Designing a nanobody against flagellar FliJ

The target is the flagellar FliJ protein from Lactobacillus.

Target sequence: MKEEKQDELKRKIKLKQEELEDEYYAKRKEFSEKLDLFSQTNHDLSQMYNELNFNAHQALKEMQSEPEYFTSAEQINQQLQSMNYEVYQTKRRKLLNEWEEYEEDYRKQKRNLEDDLDSIRRMKDGY

Starting nanobody, numbered sequentially along the chain: QVQLQESGGGLVMTGGSLRLSCAVSGRTDSIHQYAWFRQAPGKEREFVSGMVVRLGLIYSADSVKDRFTISRDKTKNTVYLQMNSLKPEDTAVYYCAAVSIEYDPRNNPKTMKLYWGQGTQVTVSS

Predicted complex (target, then binder):
């Protein structure tokens, strides 16, 4: 009878362990997908700015523009690419930090559940 | 590291009530489970009721399930056993127990210990 009650308690804790693991792997997949999306978006934007720079160069050449207009267009494009990259890096760092905080909390929860289960076993061995 | 001291035992009539207290001191933040056990003369010590502290899960032996209630006052660091509808077969020495789990911060090994109080006598007369 009392072993049956302890077995029920162990099952409840083991179920919580399974739920925690299922949540962890779902969150890990979600994080990985977000990180890949950020990387792909940055790559696509970088390619877009390179095309804009090429097109601006060709337009200035067809207009027989003075050298100072070519220099200005290049500087503007470089500033835009730098601003975009800085935004991307800031968002990427924020996402990585959020994941690190979650993973640390997951490890704490995992250890706590293992310790709770171990404490039940230790109490049983005491009688 | 953890000290447990029971009190509140005594003589009581069948059908009566009694509340046992277990004063807890020392490293109380490391305690994962509290329990009450009892030992009648000539018998083995048996589990009465327990509590998993972090999850708030309570469990009790079938023989006392609807009559005895374990509880805890965190502010007083005290664990209670409320005993109602007492029977002569509840006569025993009642022990408070705690499981402590600690991690060494230097090399992080896990240490798990079971602590016992000295016991308090409960006698139920007809």
């Amino acid at each position: 009878m009392k072993e049956e009650k302890q077995d029920e308690l162990k099952r409840k804790i083991k179920l919580k362990q399974e739920e925690l693991e299922d949540e962890y792997y779902a969150k890990r997949k979600e994080f990985s997908e977000k990180l890949d999306l950020f990387s792909q978006t940055n790559h696509d934007l970088s390619q877009m700015y390179n095309e804009l720079n090429f097109n601006a160069h060709q337009a200035l050449k067809e207009m027989q523009s003075e050298p100072e207009y070519f220099t200005s267009a290049e500087q503007i494009n470089q500033q835009l690419q730098s601003m975009n990259y800085e935004v991307y890096q800031t968002k990427r760092r924020k996402l990585l930090n959020e994941w690190e905080e979650y993973e640390e909390d997951y490890r704490k929860q995992k250890r706590n559940l293992e310790d709770d289960l171990d404490s039940i076993r230790r109490m049983k061995d005491g009688y | 590291q953890v000290q447990l001291q029971e009190s509140g035992g005594g003589l009581v009539m069948t059908g009566g009530s009694l509340r046992l207290s277990c004063a807890v001191s020392g490293r109380t933040d490391s305690i994962h489970q509290y329990a009450w056990f009892r030992q009648a003369p000539g018998k083995e010590r048996e589990f009465v009721s327990g509590m998993v502290v972090r999850l708030g899960l309570i469990y009790s032996a079938d023989s006392v399930k609807d009559r005895f209630t374990i509880s805890r006052d965190k502010t007083k660091n005290t664990v209670y056993l409320q005993m109602n509808s007492l029977k002569p077969e509840d006569t025993a020495v009642y022990y408070c127990a705690a499981v402590s789990i600690e991690y060494d911060p230097r090399n992080n090994p896990k240490t798990m210990k079971l602590y016992w109080g000295q016991g308090t006598q409960v006698t139920v007369s007809s």

All structures, and all gains and losses in binding, are computed estimates rather than measurements.

The first design makes p.Leu55Ala in the binder's CDR2 and p.Ala98Arg in CDR3. Leu55 rests against target Ile13 and Lys16, while Ala98 only grazes target Met123. In our computational screen, the pair is predicted to weaken binding greatly, and no reliable complex emerges. Alanine probably gives up nonpolar contact, and arginine may be too bulky for its site, but either could be responsible.

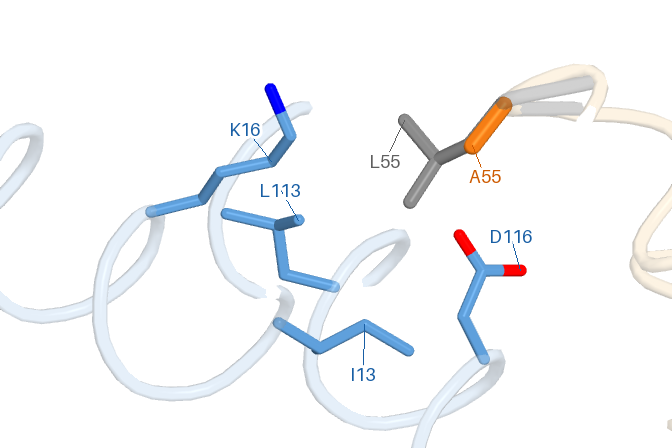
Substitution p.Leu55Ala near target Ile13 and Lys16, with the old side chain gray, the new one orange and target residues blue. These views use one predicted model apiece and draw its polar contacts as dashes; some don't hold up in repeat predictions, and the text doesn't count them.

Next come p.Gln33Thr in CDR1 and p.Leu57Ile in CDR2. Gln33 lies against target Ser119 and Met123, and Leu57 against target Leu9. The short version: likely much worse binding, with no dependable placement on the target. Both new residues branch close to the backbone, which could alter the loops, and threonine also has less reach than glutamine.

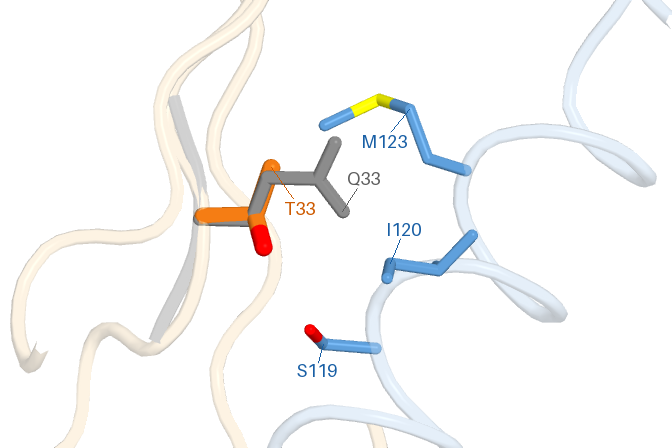
Substitution p.Gln33Thr beside target Ser119, Ile120 and Met123.

Design 3 combines p.Leu55Phe with p.Leu114Phe in CDR3. Leu55 touches target Ile13 and Lys16, and Leu114 touches target Arg122 and Met123. Under these substitutions, predicted affinity falls sharply, and the binding mode becomes uncertain. Both sites stay hydrophobic, so shape is the likelier problem: a rigid ring may not fit where leucine does. The starting sequence remains the working design.

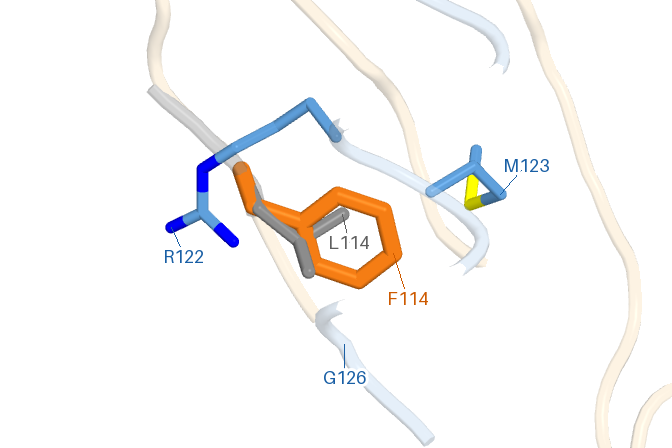
Substitution p.Leu114Phe near target Arg122, Met123 and Gly126.

Design 4 pairs p.Tyr34Val in CDR1 with p.Leu57Ile. Tyr34 only brushes target Met123, while Leu57 contacts target Leu9. The screen predicts stronger binding, and this becomes the working design. Val34 remains marginal to the interface, but Ile57 keeps target Leu9 and adds target Lys12, whose long carbon stem suits a nonpolar neighbor. Binder Val52 trades target Ile120 for Leu9, binder His32 loses its hydrogen bond to target Asp116, and binder Leu114 leaves target Arg122. These mixed changes do not clearly explain the gain. Since isoleucine is acceptable here, suspicion in design 2 shifts to Thr33.

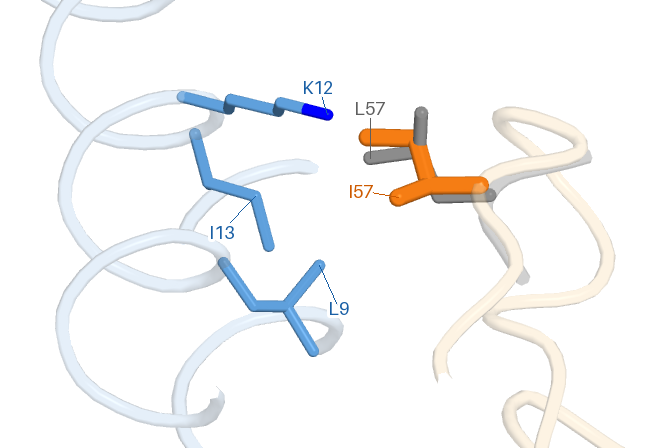
Substitution p.Leu57Ile among target Leu9, Lys12 and Ile13.

Design 5 introduces p.Gln33His and, in CDR3, p.Met112Glu. Gln33 now touches only target Met123, and Met112 lies against target Asp118 and Arg122. In short, binding is likely better, and both substitutions join the working design. His33 hydrogen-bonds to the backbone of target Ser119 and contacts that residue, Ile120 and Met123. Glu112 forms a salt bridge with target Arg121, and its backbone hydrogen-bonds to target Arg122. A polar ring and an acid facing arginines plausibly outweigh the repulsion between Glu112 and target Asp118, though their shares cannot be separated.

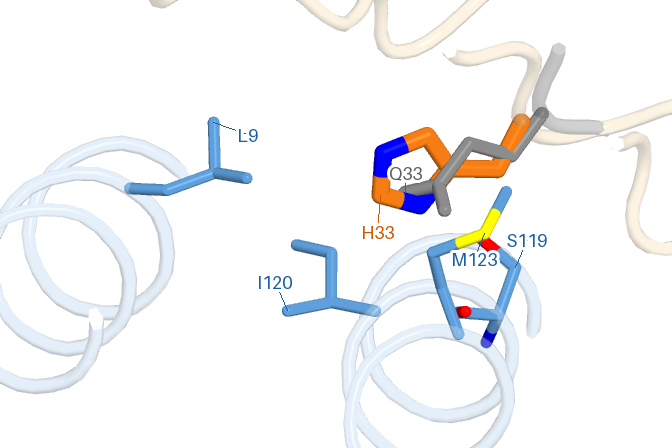
Substitution p.Gln33His with target Ser119, Ile120 and Met123.

Design 6 tries p.Ile57Val with p.Ala97Glu in CDR3. Ile57 contacts target Leu9 and Lys12, and Ala97 sits against target Met123. Modelled affinity drops steeply, leaving no trustworthy complex. Valine may reach its partners less well, while glutamate puts a charge against a hydrophobic methionine, where burying it would be costly.

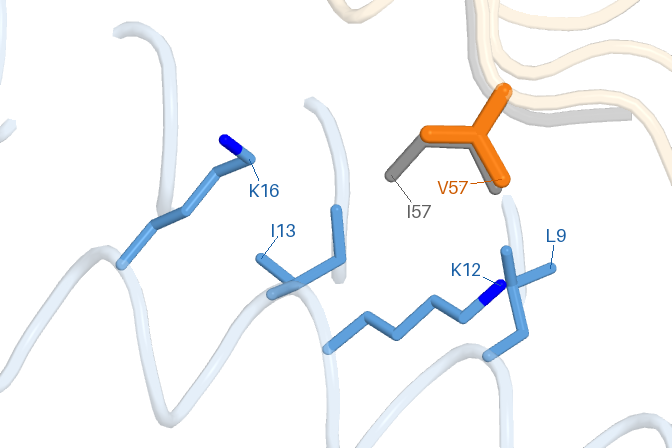
Substitution p.Ile57Val near target Leu9 and Lys12.

Design 7 makes p.His33Thr and p.Glu112Met. His33 engages target Ser119, Ile120 and Met123, while Glu112 pairs with target Arg121 and touches Asp118 and Arg122. The calculation predicts much weaker binding and cannot settle on an arrangement. Restoring methionine removes the salt bridge, but design 4 docks without it. This sequence differs from design 4 only in having threonine for glutamine at binder position 33, which singles out threonine as harmful, perhaps because it is too short to span the gap.

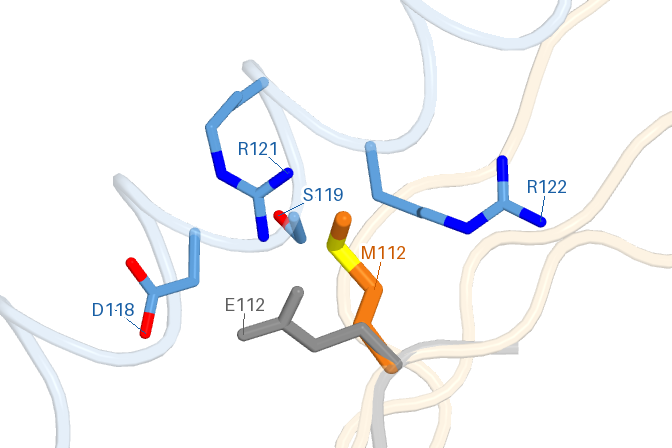
Substitution p.Glu112Met beside target Asp118, Arg121 and Arg122.

Design 8 brings p.Val34Leu together with p.Arg54Gln in CDR2. Val34 skims target Met123. Arg54 touches target Asn112 but no longer makes its original salt bridge to target Asp116. The verdict is likely better binding, and the working design takes both substitutions. Leu34 has no consistent target contact, and Gln54 just reaches target Asp116, so the benefit is probably indirect. Binder His32 regains its hydrogen bond to Asp116 and meets target Asn112. Binder His33 moves its backbone-directed hydrogen bond from target Ser119 to Asp116, and both it and binder Val52 lose target Ile120. The pair may let CDR1 sit more favorably on the helix.

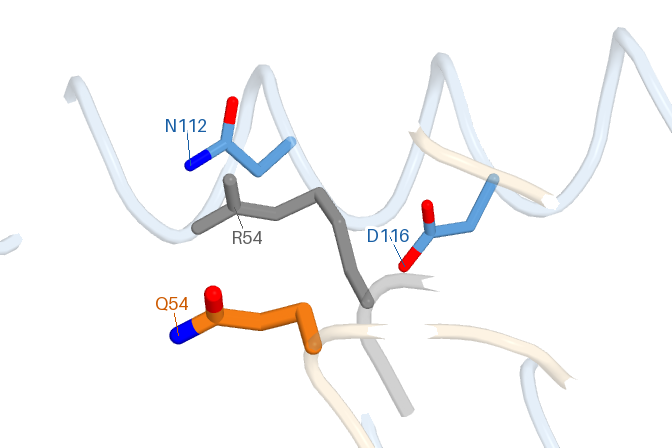
Substitution p.Arg54Gln near target Asn112 and Asp116.

Design 9 changes CDR2 with p.Leu55Met and p.Tyr59Trp. Leu55 now lies against target Lys16 and Leu113, and Tyr59 against target Met1, Leu9 and Met123. Predicted affinity goes down a long way, with no credible bound structure. Both substitutions look conservative, yet methionine lacks leucine's branched shape and tryptophan may crowd the space tyrosine fills.

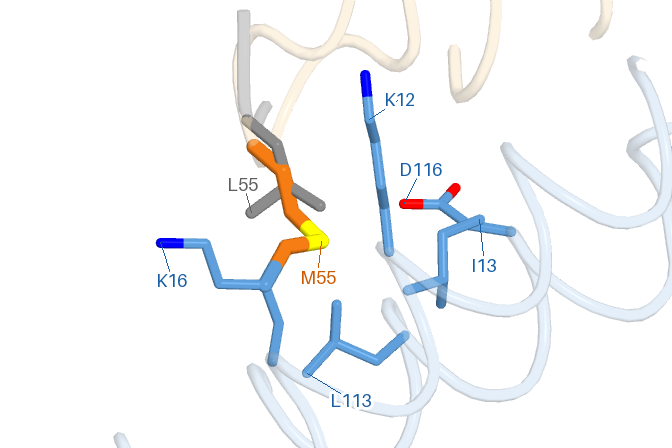
Substitution p.Leu55Met near target Ile13, Lys16 and Leu113.

Design 10 alters CDR3 with p.Tyr103Trp and p.Glu112Pro. Tyr103 rests on target Arg111 and Asp115 and hydrogen-bonds to the latter, while Glu112 now forms salt bridges with target Arg121 and Arg122. Our screen predicts far weaker binding and finds no convincing complex. Tryptophan lacks the hydroxyl that probably serves Asp115, and proline removes the charge while constraining the loop.

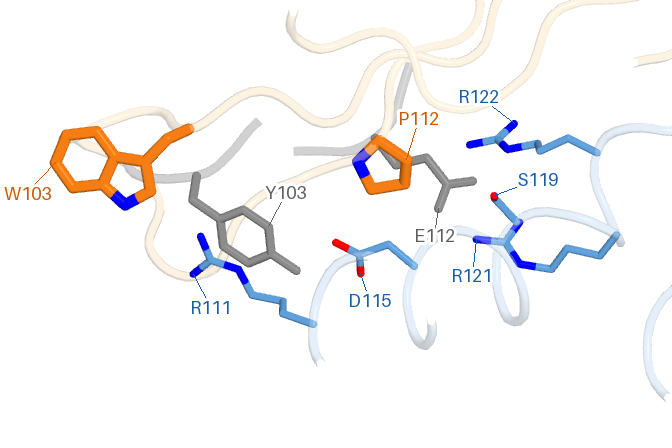
Substitutions p.Glu112Pro and p.Tyr103Trp with target Arg111, Asp115, Arg121 and Arg122.

In design 11, p.Leu55Phe accompanies p.Ile57His. Leu55 contacts target Lys16 and Leu113, and Ile57 contacts target Lys12. The short version: likely far worse binding, with the docking left unresolved. Rings may fit poorly against these lysine stems. Smaller, more flexible and aromatic replacements for Leu55 have all fared badly, suggesting a need for its particular shape, although none is tested alone.

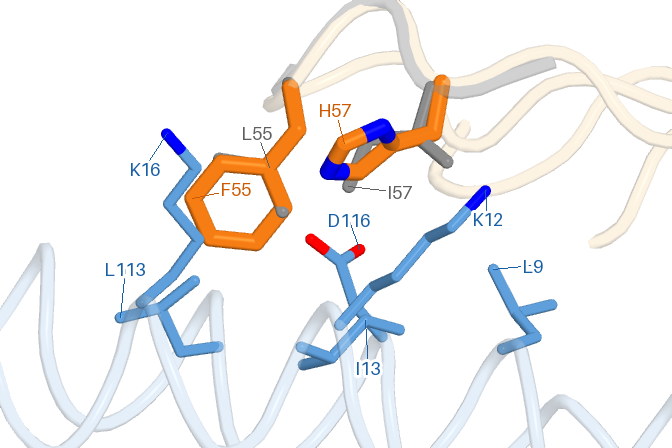
Substitutions p.Leu55Phe and p.Ile57His near target Lys12, Lys16 and Leu113.

Design 12 uses p.Tyr59Ile and p.Glu112Ser. Tyr59 spans target Met1, Leu9 and Met123, and Glu112 pairs with target Arg121 and Arg122. Computed affinity declines heavily, and the nanobody has no well-defined position. Isoleucine probably cannot cover the same surface as the ring, and neutral serine cannot form salt bridges.

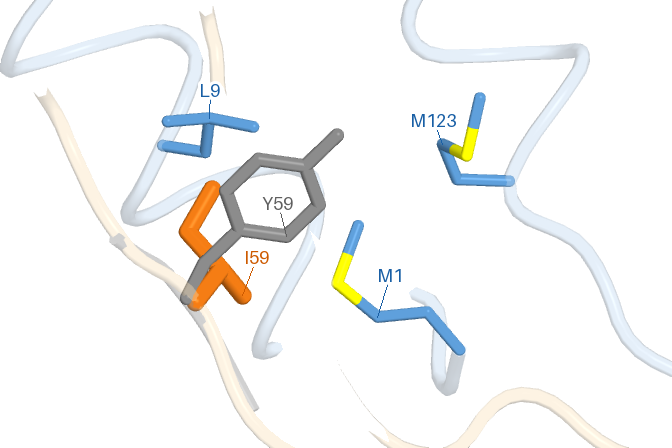
Substitution p.Tyr59Ile among target Met1, Leu9 and Met123.

Design 13 places p.Tyr59Trp and p.Glu112Gly at the same sites, which face the target's methionine and leucine patch and its arginines, respectively. Binding is predicted to weaken greatly, again without a reliable structure. Glycine drops the charge and may loosen CDR3. Tryptophan is shared with design 9, which strengthens the suspicion of crowding without proving it.

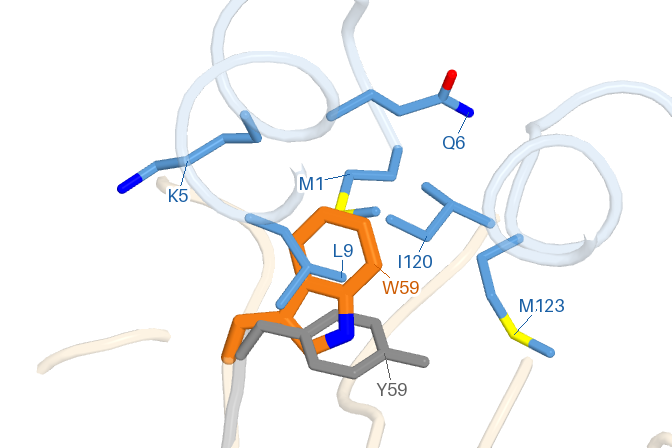
Substitution p.Tyr59Trp near target Met1, Leu9 and Met123.

Design 14 has p.Val52Ala and p.Tyr59Leu, both in CDR2. Val52 touches target Leu9 and Asp116, and Tyr59 touches target Met1, Leu9 and Met123. In brief, binding is likely much worse, and the model cannot place the binder with assurance. Shrinking both side chains may leave a gap around target Leu9.

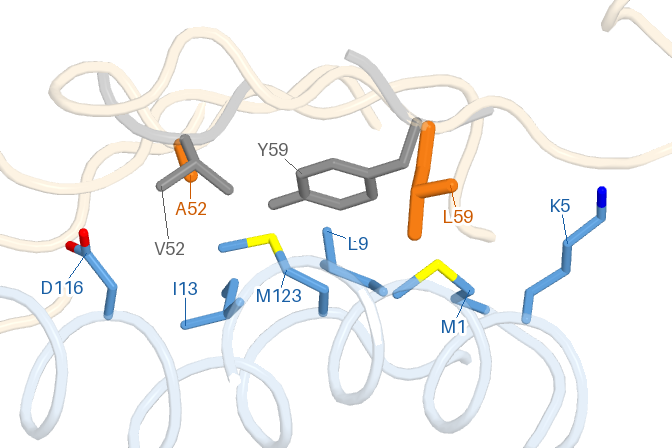
Substitutions p.Tyr59Leu and p.Val52Ala with target Met1, Leu9, Asp116 and Met123.

Design 15 joins p.Tyr59Arg with p.Tyr103Ser. Tyr59 covers target Met1, Leu9 and Met123, while Tyr103 lies on target Arg111 and hydrogen-bonds to target Asp115. Under this pair, expected affinity falls steeply, and no dependable complex results. Arginine brings charge to a nonpolar patch, and serine keeps a hydroxyl but probably cannot reach as far as tyrosine.

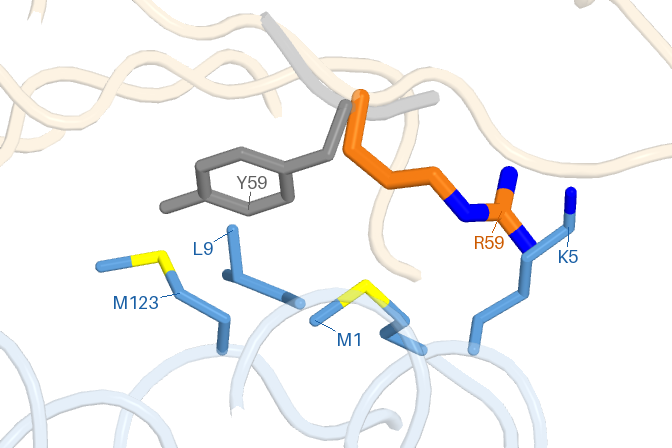
Substitution p.Tyr59Arg near target Met1, Lys5, Leu9 and Met123.

Design 8 is the best overall, carrying p.Gln33His, p.Tyr34Leu, p.Arg54Gln, p.Leu57Ile and p.Met112Glu relative to the start. It is predicted to bind far better than the starting nanobody, with moderate confidence in the modelled interface.

Its sequence: QVQLQESGGGLVMTGGSLRLSCAVSGRTDSIHHLAWFRQAPGKEREFVSGMVVQLGIIYSADSVKDRFTISRDKTKNTVYLQMNSLKPEDTAVYYCAAVSIEYDPRNNPKTEKLYWGQGTQVTVSS

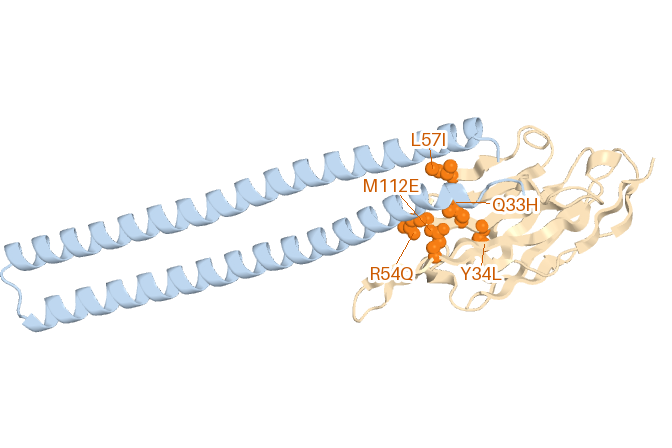
The whole final complex, with the target pale blue, the binder pale orange and side chains that differ from the start as orange spheres.

For this target, the predictions favor closely fitted, uncharged side chains around target Met1, Leu9 and Met123, supplied by binder Ala35, Phe37, Phe47, Val52, Tyr59 and Val99. Aliphatic Leu55 and Ile57 suit target Lys16, Leu113 and Lys12. The binder's framework also takes part, with Phe37, Arg45 and Trp116 meeting target Tyr127.

Along the target's charged helix, the models favor complementary polar groups. Binder His32 and His33 hydrogen-bond to target Asp116 and Ser119, binder Tyr103 and Lys110 engage target Asp115, and an acid at binder position 112 faces target Arg121 and Arg122.

The predictions argue most directly against threonine at binder position 33. They also discourage replacing Leu55, Tyr59, Tyr103 or Glu112, even with similar residues, and placing charge beside target Met123. These latter cautions rest on paired substitutions, so they remain inferences about the individual positions.